The target is a carboxylesterase from Gammaproteobacteria, an enzyme that hydrolyzes esters. Its site is a glutamate-rich helix and the neighboring loops, faced by a 63-residue, three-helix minibinder.

Target sequence: MLATRLPSIISNPNTPIRSCVIWLHGLGASGDDFAPIVPQLDIQDELGIRFVFPHAPNIPVSVNGGAVMPAWYDIHDSDIMQRADAAGIEHSSSIIQQMINDEIACGIDPSRIVIAGFSQGGVIAINSGLQFSQTLGGIMALSTYVPMRDSLPNAATSGHAKLPIFYAHGDLDPVIPIEYAESSREFLEQAGYRVEWHSHPMDHAVCAKEILQIKQWLSKVLA

Starting binder: SAEVLRQYREVLDEFERFVERHGDPEARYRYRRFRYLYEQGLADRMLLDYMRRVFARFQARYA

A model of the two together, with the target as the first chain:
């Protein structure tokens, strides 16, 4: 199982480790993309948070003419909802679930593990977290959507009715129109999950106000 | 599919008439967003279902 673990950027607290946040980047980025958020959050030592920023594997991306770049799954065309790469999403989700199991095996309670993802990484965070066998501390869905709705369990089936979900999106996002995120939020709520929703006047990004909201949410769910 | 696009356009037309009738600025903004998505070729089953729910909520305001 060590051979399936993704290379990652690791940020450990100066205090005893008692929590973990696994943070998944977007298409074409890398694990270092979000690593600078750790000092901005300014809660790592207080909450004993080990941050893990995996690097997505380099794969050909169809919508980009087969260009090889870090990606969690393939994107076939601009209609991101209709032709989801189900196999790629499930494959990446299984890898993230194995990384969650590794953190648990090292002594971190599942209720203190948060899976965060931006854009493509958010699809994987939701898919892997809702299908995980134990209820995690939370899911952070940033500028993202839910493409494979038929395969996701409702809260009664998953047993994750109390799993906190943080969901944030830019009103002006030209990559993932906010309507996709709003529809995804509604799907999750109709499935019985509780979603803390935020929107901001921004594009495909994470703004300073959102970072403050993330700080507050993490302080609550990892208290 | 062609059927989803046809239904989406039918809802857009009804939504437009609603906005013209009531002059609700929030409804106008949401209609323009759904219209924009249609013009960009992004209309699909998920957005159709979501637009129907959004529109129904506005209709209820004036029922």
């Amino acid at each position: 199982m060590l051979a399936t673990r993704l290379p990652s950027i690791i940020s450990n607290p100066n205090t005893p480790i008692r929590s973990c946040v696994i943070w998944l980047h977007g298409l074409g980025a890398s694990g270092d993309d979000f690593a600078p958020i750790v000092p901005q959050l300014d809660i790592q030592d207080e909450l004993g948070i080990r941050f893990v920023f995996p690097h997505a594997p380099n794969i050909p991306v169809s919508v980009n003419g087969g260009a090889v770049m870090p990606a969690w799954y393939d994107i076939h065309d601009s209609d991101i909802m209709q032709r989801a790469d189900a196999a790629g999403i499930e494959h990446s989700s299984s890898i993230i679930q194995q990384m969650i199991n590794d953190e648990i095996a090292c002594g971190i309670d599942p209720s203190r593990i948060v899976i965060a993802g931006f854009s493509q990484g958010g699809v994987i965070a939701i898919n892997s977290g809702l299908q995980f066998s134990q209820t995690l501390g939370g899911i952070m869905a940033l500028s993202t959507y839910v493409p494979m709705r038929d395969s996701l369990p409702n809260a009664a089936t998953s047993g994750h009715a109390k799993l906190p979900i943080f969901y944030a999106h830019g009103d002006l996002d030209p990559v993932i129109p906010i309507e996709y995120a709003e529809s995804s939020r509604e799907f999750l709520e109709q499935a019985g999950y509780r979603v803390e929703w935020h929107s901001h006047p921004m594009d495909h990004a994470v703004c300073a106000k959102e970072i403050l909201q993330i700080k507050q949410w993490l302080s609550k769910v990892l208290a | 599919s062609a059927e989803v696009l046809r239904q989406y356009r039918e809802v857009l037309d009804e939504f437009e008439r609603f906005v013209e009738r009531h002059g609700d600025p929030e409804a106008r903004y949401r209609y323009r967003r759904f219209r924009y998505l249609y013009e960009q070729g992004l209309a699909d089953r998920m957005l159709l279902d979501y637009m129907r729910r959004v529109f129904a909520r506005f209709q209820a305001r004036y029922a």

At the start, the target's Glu179, Glu182 and Glu186 form salt bridges with binder arginines, while its Met81, Pro177 and Tyr180 meet nonpolar side chains. All structures and binding changes here are computed predictions, not laboratory measurements. Each trial modifies the current lead, initially the starting binder.

## Trial 1: R33M and R53Y

Built from the starting binder, the R33M and R53Y variant is predicted to bind more weakly. Binder Arg33 and Arg53 pair with target Glu179 and Glu186, and neither replacement keeps the charge. Losing those pairs may be the cost, but the variant cannot be placed reliably.

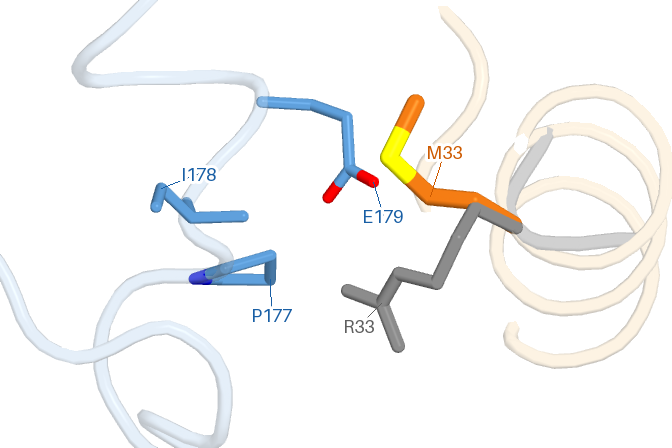
R33M overlaid on the earlier pose, with the old side chain gray, the new one orange, and target Pro177, Ile178 and Glu179 blue. In every panel, a dashed line is a polar contact in that particular model; the discussion ignores those that don't recur across predictions.

## Trial 2: R33K, Y50H and R57I

Together, R33K, Y50H and R57I weaken predicted binding. Binder Tyr50 lies against target Glu179, Glu182, Ser183 and Glu186, hydrogen bonding to Glu182. Histidine's shorter reach may hurt, as may losing binder Arg57's salt bridge to target Glu186, though the new pose is uncertain.

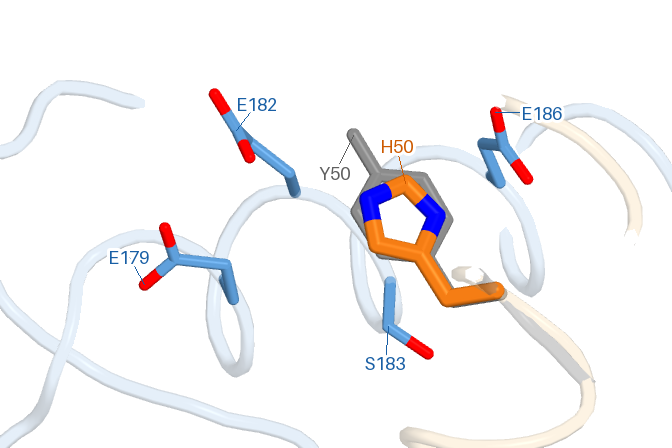
Y50H overlaid on the earlier pose, beside target Glu179, Glu182, Ser183 and Glu186.

## Trial 3: F34L, L47Q and R57L

Here F34L, L47Q and R57L are examined, and they diminish predicted binding. Binder Phe34 only grazes the target, whereas Leu47 rests against target Glu179 and Tyr180. No dependable pose emerges, but polarity at that packed position and the removal of binder Arg57 are plausible causes.

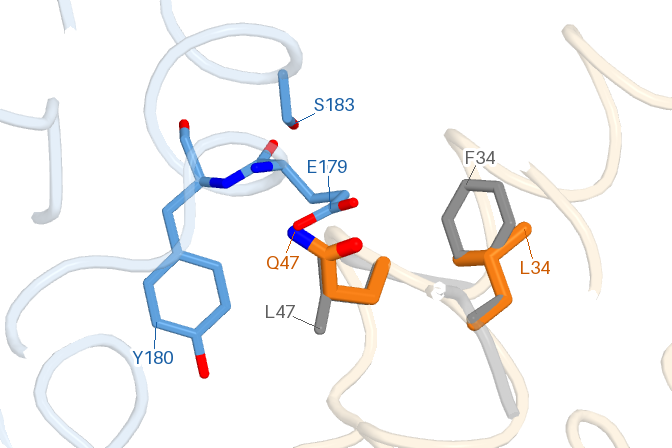
L47Q and F34L overlaid on the earlier pose, near target Glu179, Tyr180 and Ser183.

## Trial 4: R30K and M46I

Compared with the current lead, the binder carrying R30K and M46I gains predicted affinity and takes its place. Lys30 keeps the salt bridge to target Glu182. Ile46 retains methionine's contacts with target Met81 and Arg149 and adds Tyr180, suggesting a snugger fit, although this trial cannot apportion the credit.

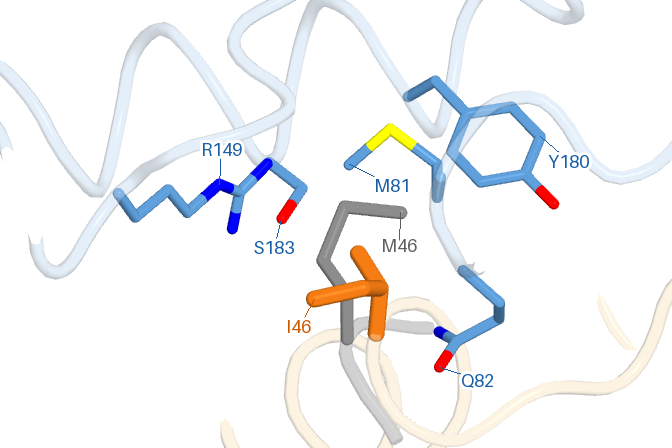
M46I among target Met81, Arg149 and Tyr180.

## Trial 5: L42K

For L42K, the computed consequence is a large loss of binding. Binder Leu42, in a loop, only brushes target Pro177 and Tyr180, and the lysine variant has no reliable placement. Such light contacts do not explain the result.

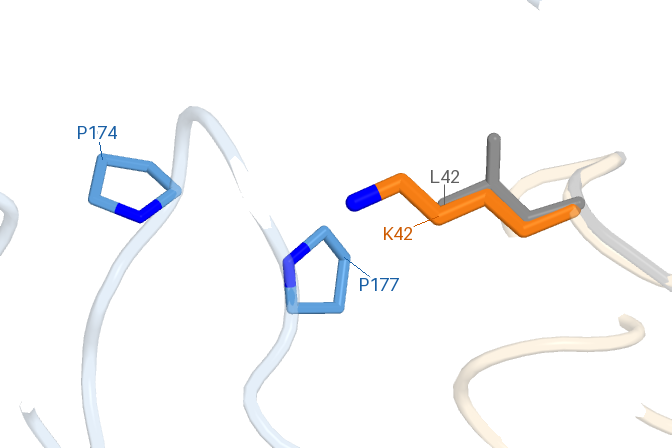
L42K overlaid on the earlier pose, near target Pro174 and Pro177.

## Trial 6: R53L

When R53L is modeled, the complex is stabilized, and the replacement is kept. Leu53 still lies against target Glu186 but gives up arginine's salt bridge. That pairing seems dispensable, perhaps because binder Arg57 also engages this glutamate.

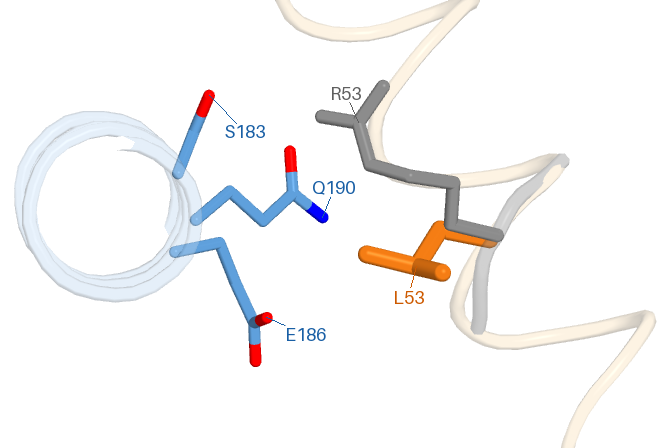
R53L beside target Ser183, Glu186 and Gln190.

## Trial 7: K30R

The K30R variant, built from the current lead, is the weaker predicted binder, so Lys30 stays. Both side chains pair with target Glu182, and binder Leu42 even regains a backbone hydrogen bond to target Tyr180. The contacts leave the preference for lysine unexplained.

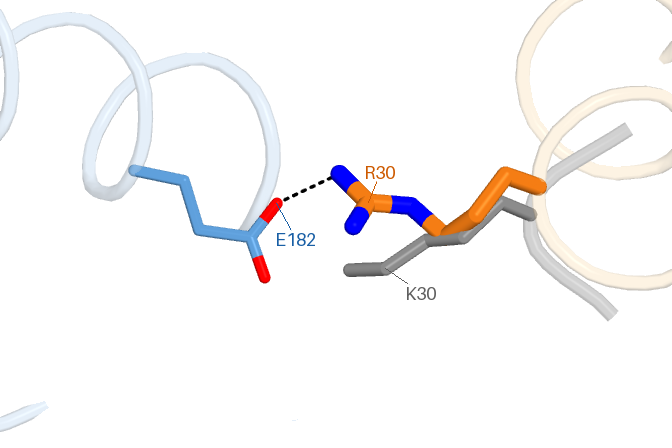
K30R opposite target Glu182.

## Trial 8: L5V, R32E and R45Q

L5V, R32E and R45Q together strengthen predicted binding, and all are carried forward. Binder positions 5 and 32 make no lasting target contact before or after, and position 45 still just grazes target Gln82. These contacts offer no reason for the gain.

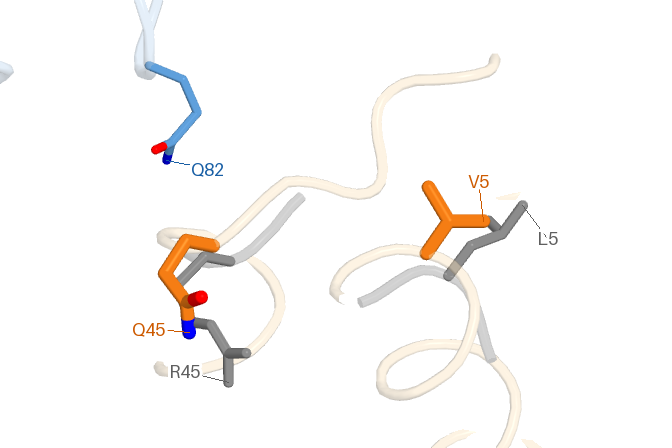
R45Q and L5V, shown with target Gln82.

## Trial 9: D44Y and I46T

Here D44Y and I46T are examined, and predicted binding is greatly diminished. Binder Asp44 sits near the like-charged target Asp79, but also presses against and hydrogen bonds to target Tyr180. Tyr44 rests on Asp79 instead, while Thr46 keeps only target Met81. Releasing Tyr180 and Arg149 probably outweighs any relief of repulsion.

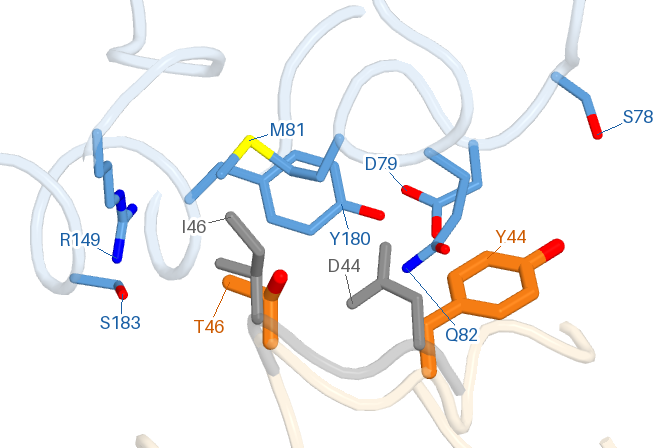
D44Y and I46T among target Asp79, Met81, Arg149 and Tyr180.

## Trial 10: L42V, D44Y and Y50L

Against the current lead, the binder carrying L42V, D44Y and Y50L shows a large loss of predicted affinity. The replacements remove side chains that hydrogen bond to target Tyr180 and Glu182, and alter binder Leu42 as well. With the pose uncertain, none can be singled out.

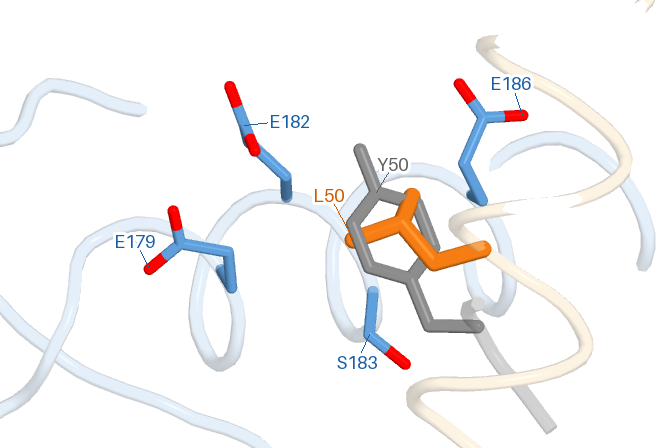
Y50L beside target Glu179, Glu182, Ser183 and Glu186.

## Trial 11: R33K, L42T and L47T

The expected consequence of R33K, L42T and L47T is a steep loss of binding. Lysine keeps the charge but may not match arginine's fit to target Glu179, and threonine offers target Tyr180 less nonpolar surface than Leu47 does. No trustworthy pose is available to check either idea.

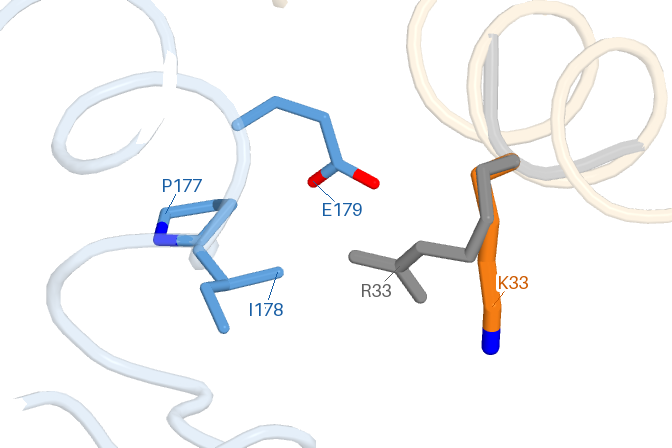
R33K overlaid on the earlier pose, near target Pro177, Ile178 and Glu179.

## Trial 12: Q45N and L47Q

When Q45N and L47Q are modeled, the complex is strongly destabilized. Binder position 45 remains marginal, while Gln47 keeps leucine's partners and adds a hydrogen bond to target Ser183. However, binder Asp44 loses target Tyr180, and binder Ile46 loses target Arg149. A new hydrogen bond apparently cannot repay the disruption nearby.

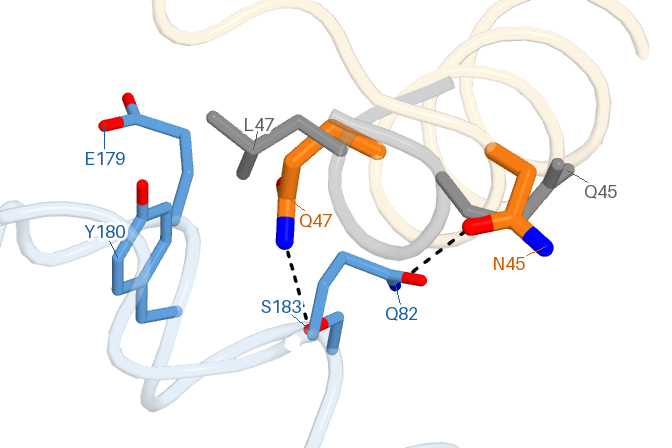
L47Q and Q45N with target Gln82, Glu179, Tyr180 and Ser183.

## Trial 13: L42Q and I46E

Made from the current lead, the L42Q and I46E variant is predicted to bind far more weakly. Gln42 remains peripheral. Glu46 still meets target Met81 and Tyr180, forms a salt bridge with Arg149 and hydrogen bonds to Ser183. Stripping water from its charge may cost more than these bonds return, or losing binder Leu42 may be responsible.

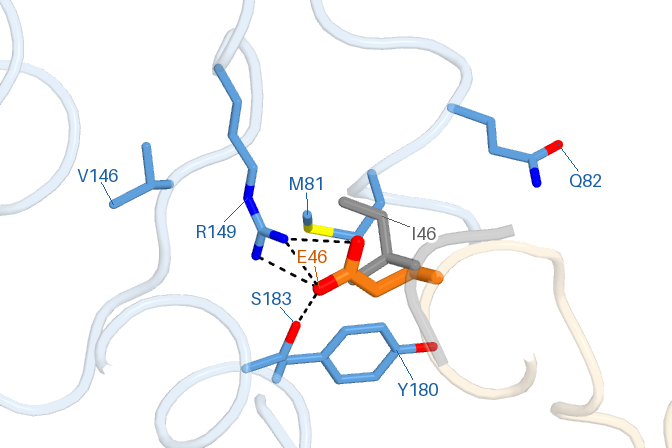
I46E among target Met81, Arg149, Tyr180 and Ser183.

## Trial 14: L47F

L47F sharply weakens predicted binding. Phe47 contacts target Glu179 and Tyr180 as leucine does, but binder Asp44 and Ile46 both lose their hold on Tyr180. The larger ring probably crowds this cluster, so nonpolar character alone seems insufficient.

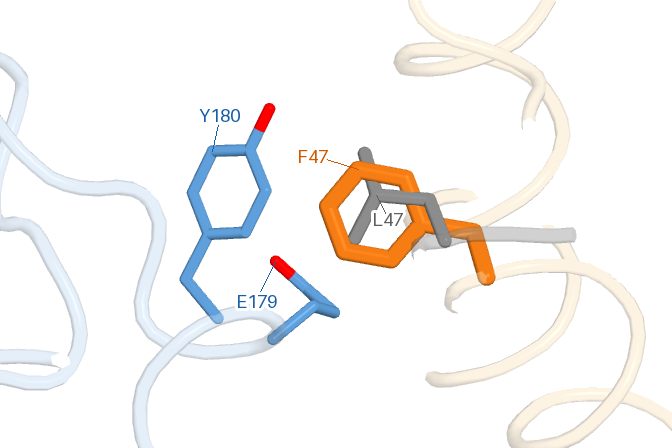
L47F beside target Glu179 and Tyr180.

## Trial 15: L53K

Here L53K is examined, and predicted binding is essentially unaffected, so Leu53 stays. Where leucine rests against target Glu186, lysine only skims it and Gln190, forming no salt bridge. Binder Leu42 meanwhile gains contact with target Asp79. Position 53 appears fairly tolerant.

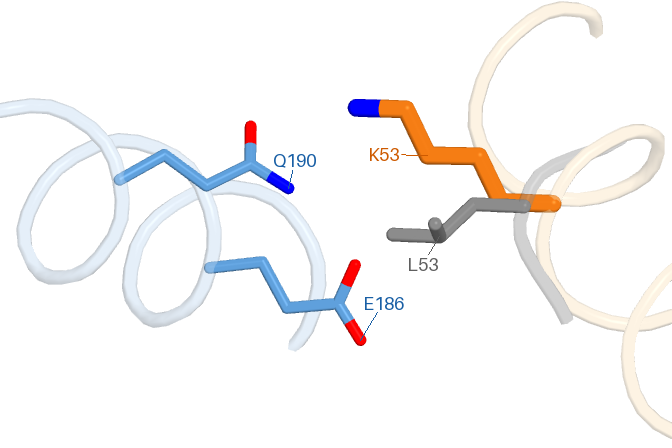
L53K near target Glu186 and Gln190.

## Trial 16: Q45T and Y50S

Relative to the current lead, the binder with Q45T and Y50S loses much predicted affinity. Thr45 drops a faint contact with target Gln82. Ser50 scarcely reaches target Glu179 and Ser183, forfeiting tyrosine's broad packing and its hydrogen bond to Glu182, which is the likelier cause.

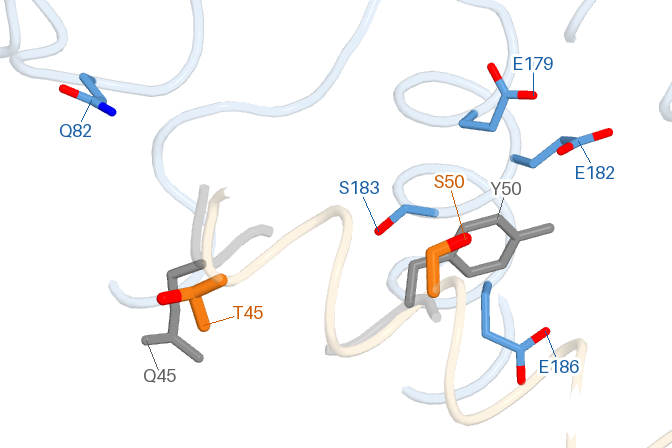
Y50S and Q45T with target Gln82, Glu179, Glu182, Ser183 and Glu186.

## Trial 17: R33E and Y50E

For R33E and Y50E, the computed result is a large loss of binding. Both put negative charge where the current lead touches target glutamates, and the salt bridge to Glu179 is no longer possible. Repulsion is a reasonable inference, though the pose is unresolved.

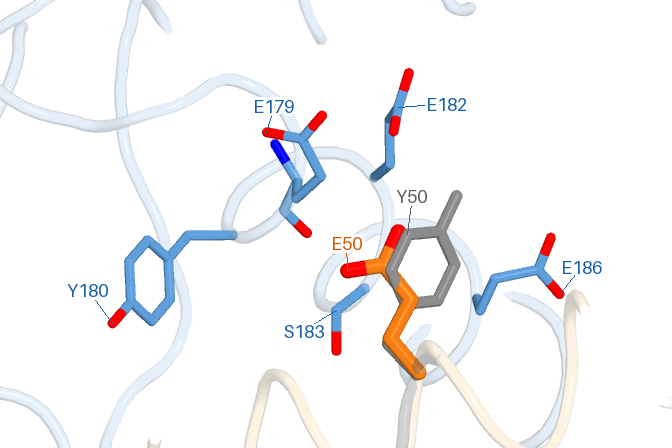
Y50E overlaid on the earlier pose, facing target Glu179, Glu182 and Glu186.

## Trial 18: L37Q, D44E and I46Q

When L37Q, D44E and I46Q are modeled, the complex is greatly destabilized. Binder Leu37 covers target Pro177 and Glu179, while binder Asp44 and Ile46 hold target Tyr180. Making two nonpolar side chains polar and lengthening the acid may spoil that fit, but the new contacts cannot be established.

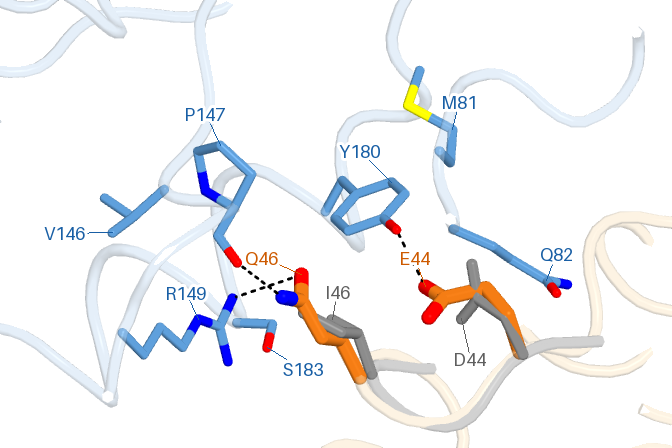
I46Q and D44E among target Met81, Gln82, Arg149 and Tyr180.

## What the target wants

The best design comes from trial 8. It carries L5V, R30K, R32E, R45Q, M46I and R53L, has a confidently modeled interface, and is predicted to bind far better than the start.

Final binder: SAEVVRQYREVLDEFERFVERHGDPEARYKYERFRYLYEQGLADQILLDYMRLVFARFQARYA

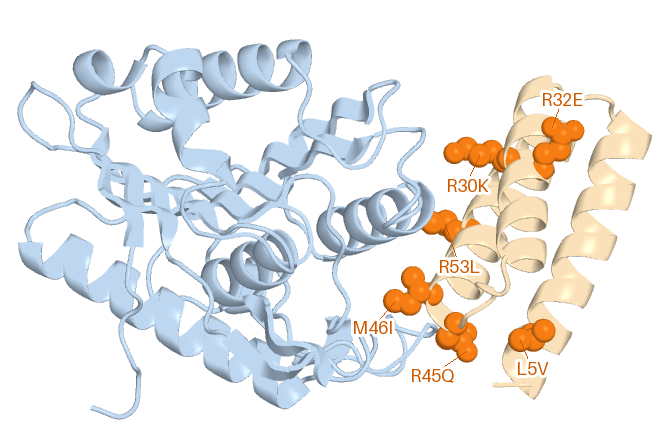
The final complex, with the target pale blue, the binder pale orange and the replaced side chains as orange spheres.

The predictions favor a closely fitted center. Binder Ile46 and Leu47 supply medium-sized aliphatic side chains around target Tyr180, binder Asp44 adds a hydrogen bond to it, and binder Leu37 covers target Pro177. Binder Tyr50 lays a hydrogen-bonding aromatic side chain along the acidic helix. Much of this evidence comes from combined replacements, so individual roles remain inferences.

Around that center, the predictions favor binder Lys30, Arg33 and Arg57 opposite target Glu182, Glu179 and Glu186, respectively. Binder position 53 needs no salt bridge and accepts leucine or lysine, while Leu42 is best retained despite its light contacts. On the binder, the predictions argue against polar replacements at 46 or 47, a bulky ring at 47, smaller side chains at 50, and acids facing the target's glutamates.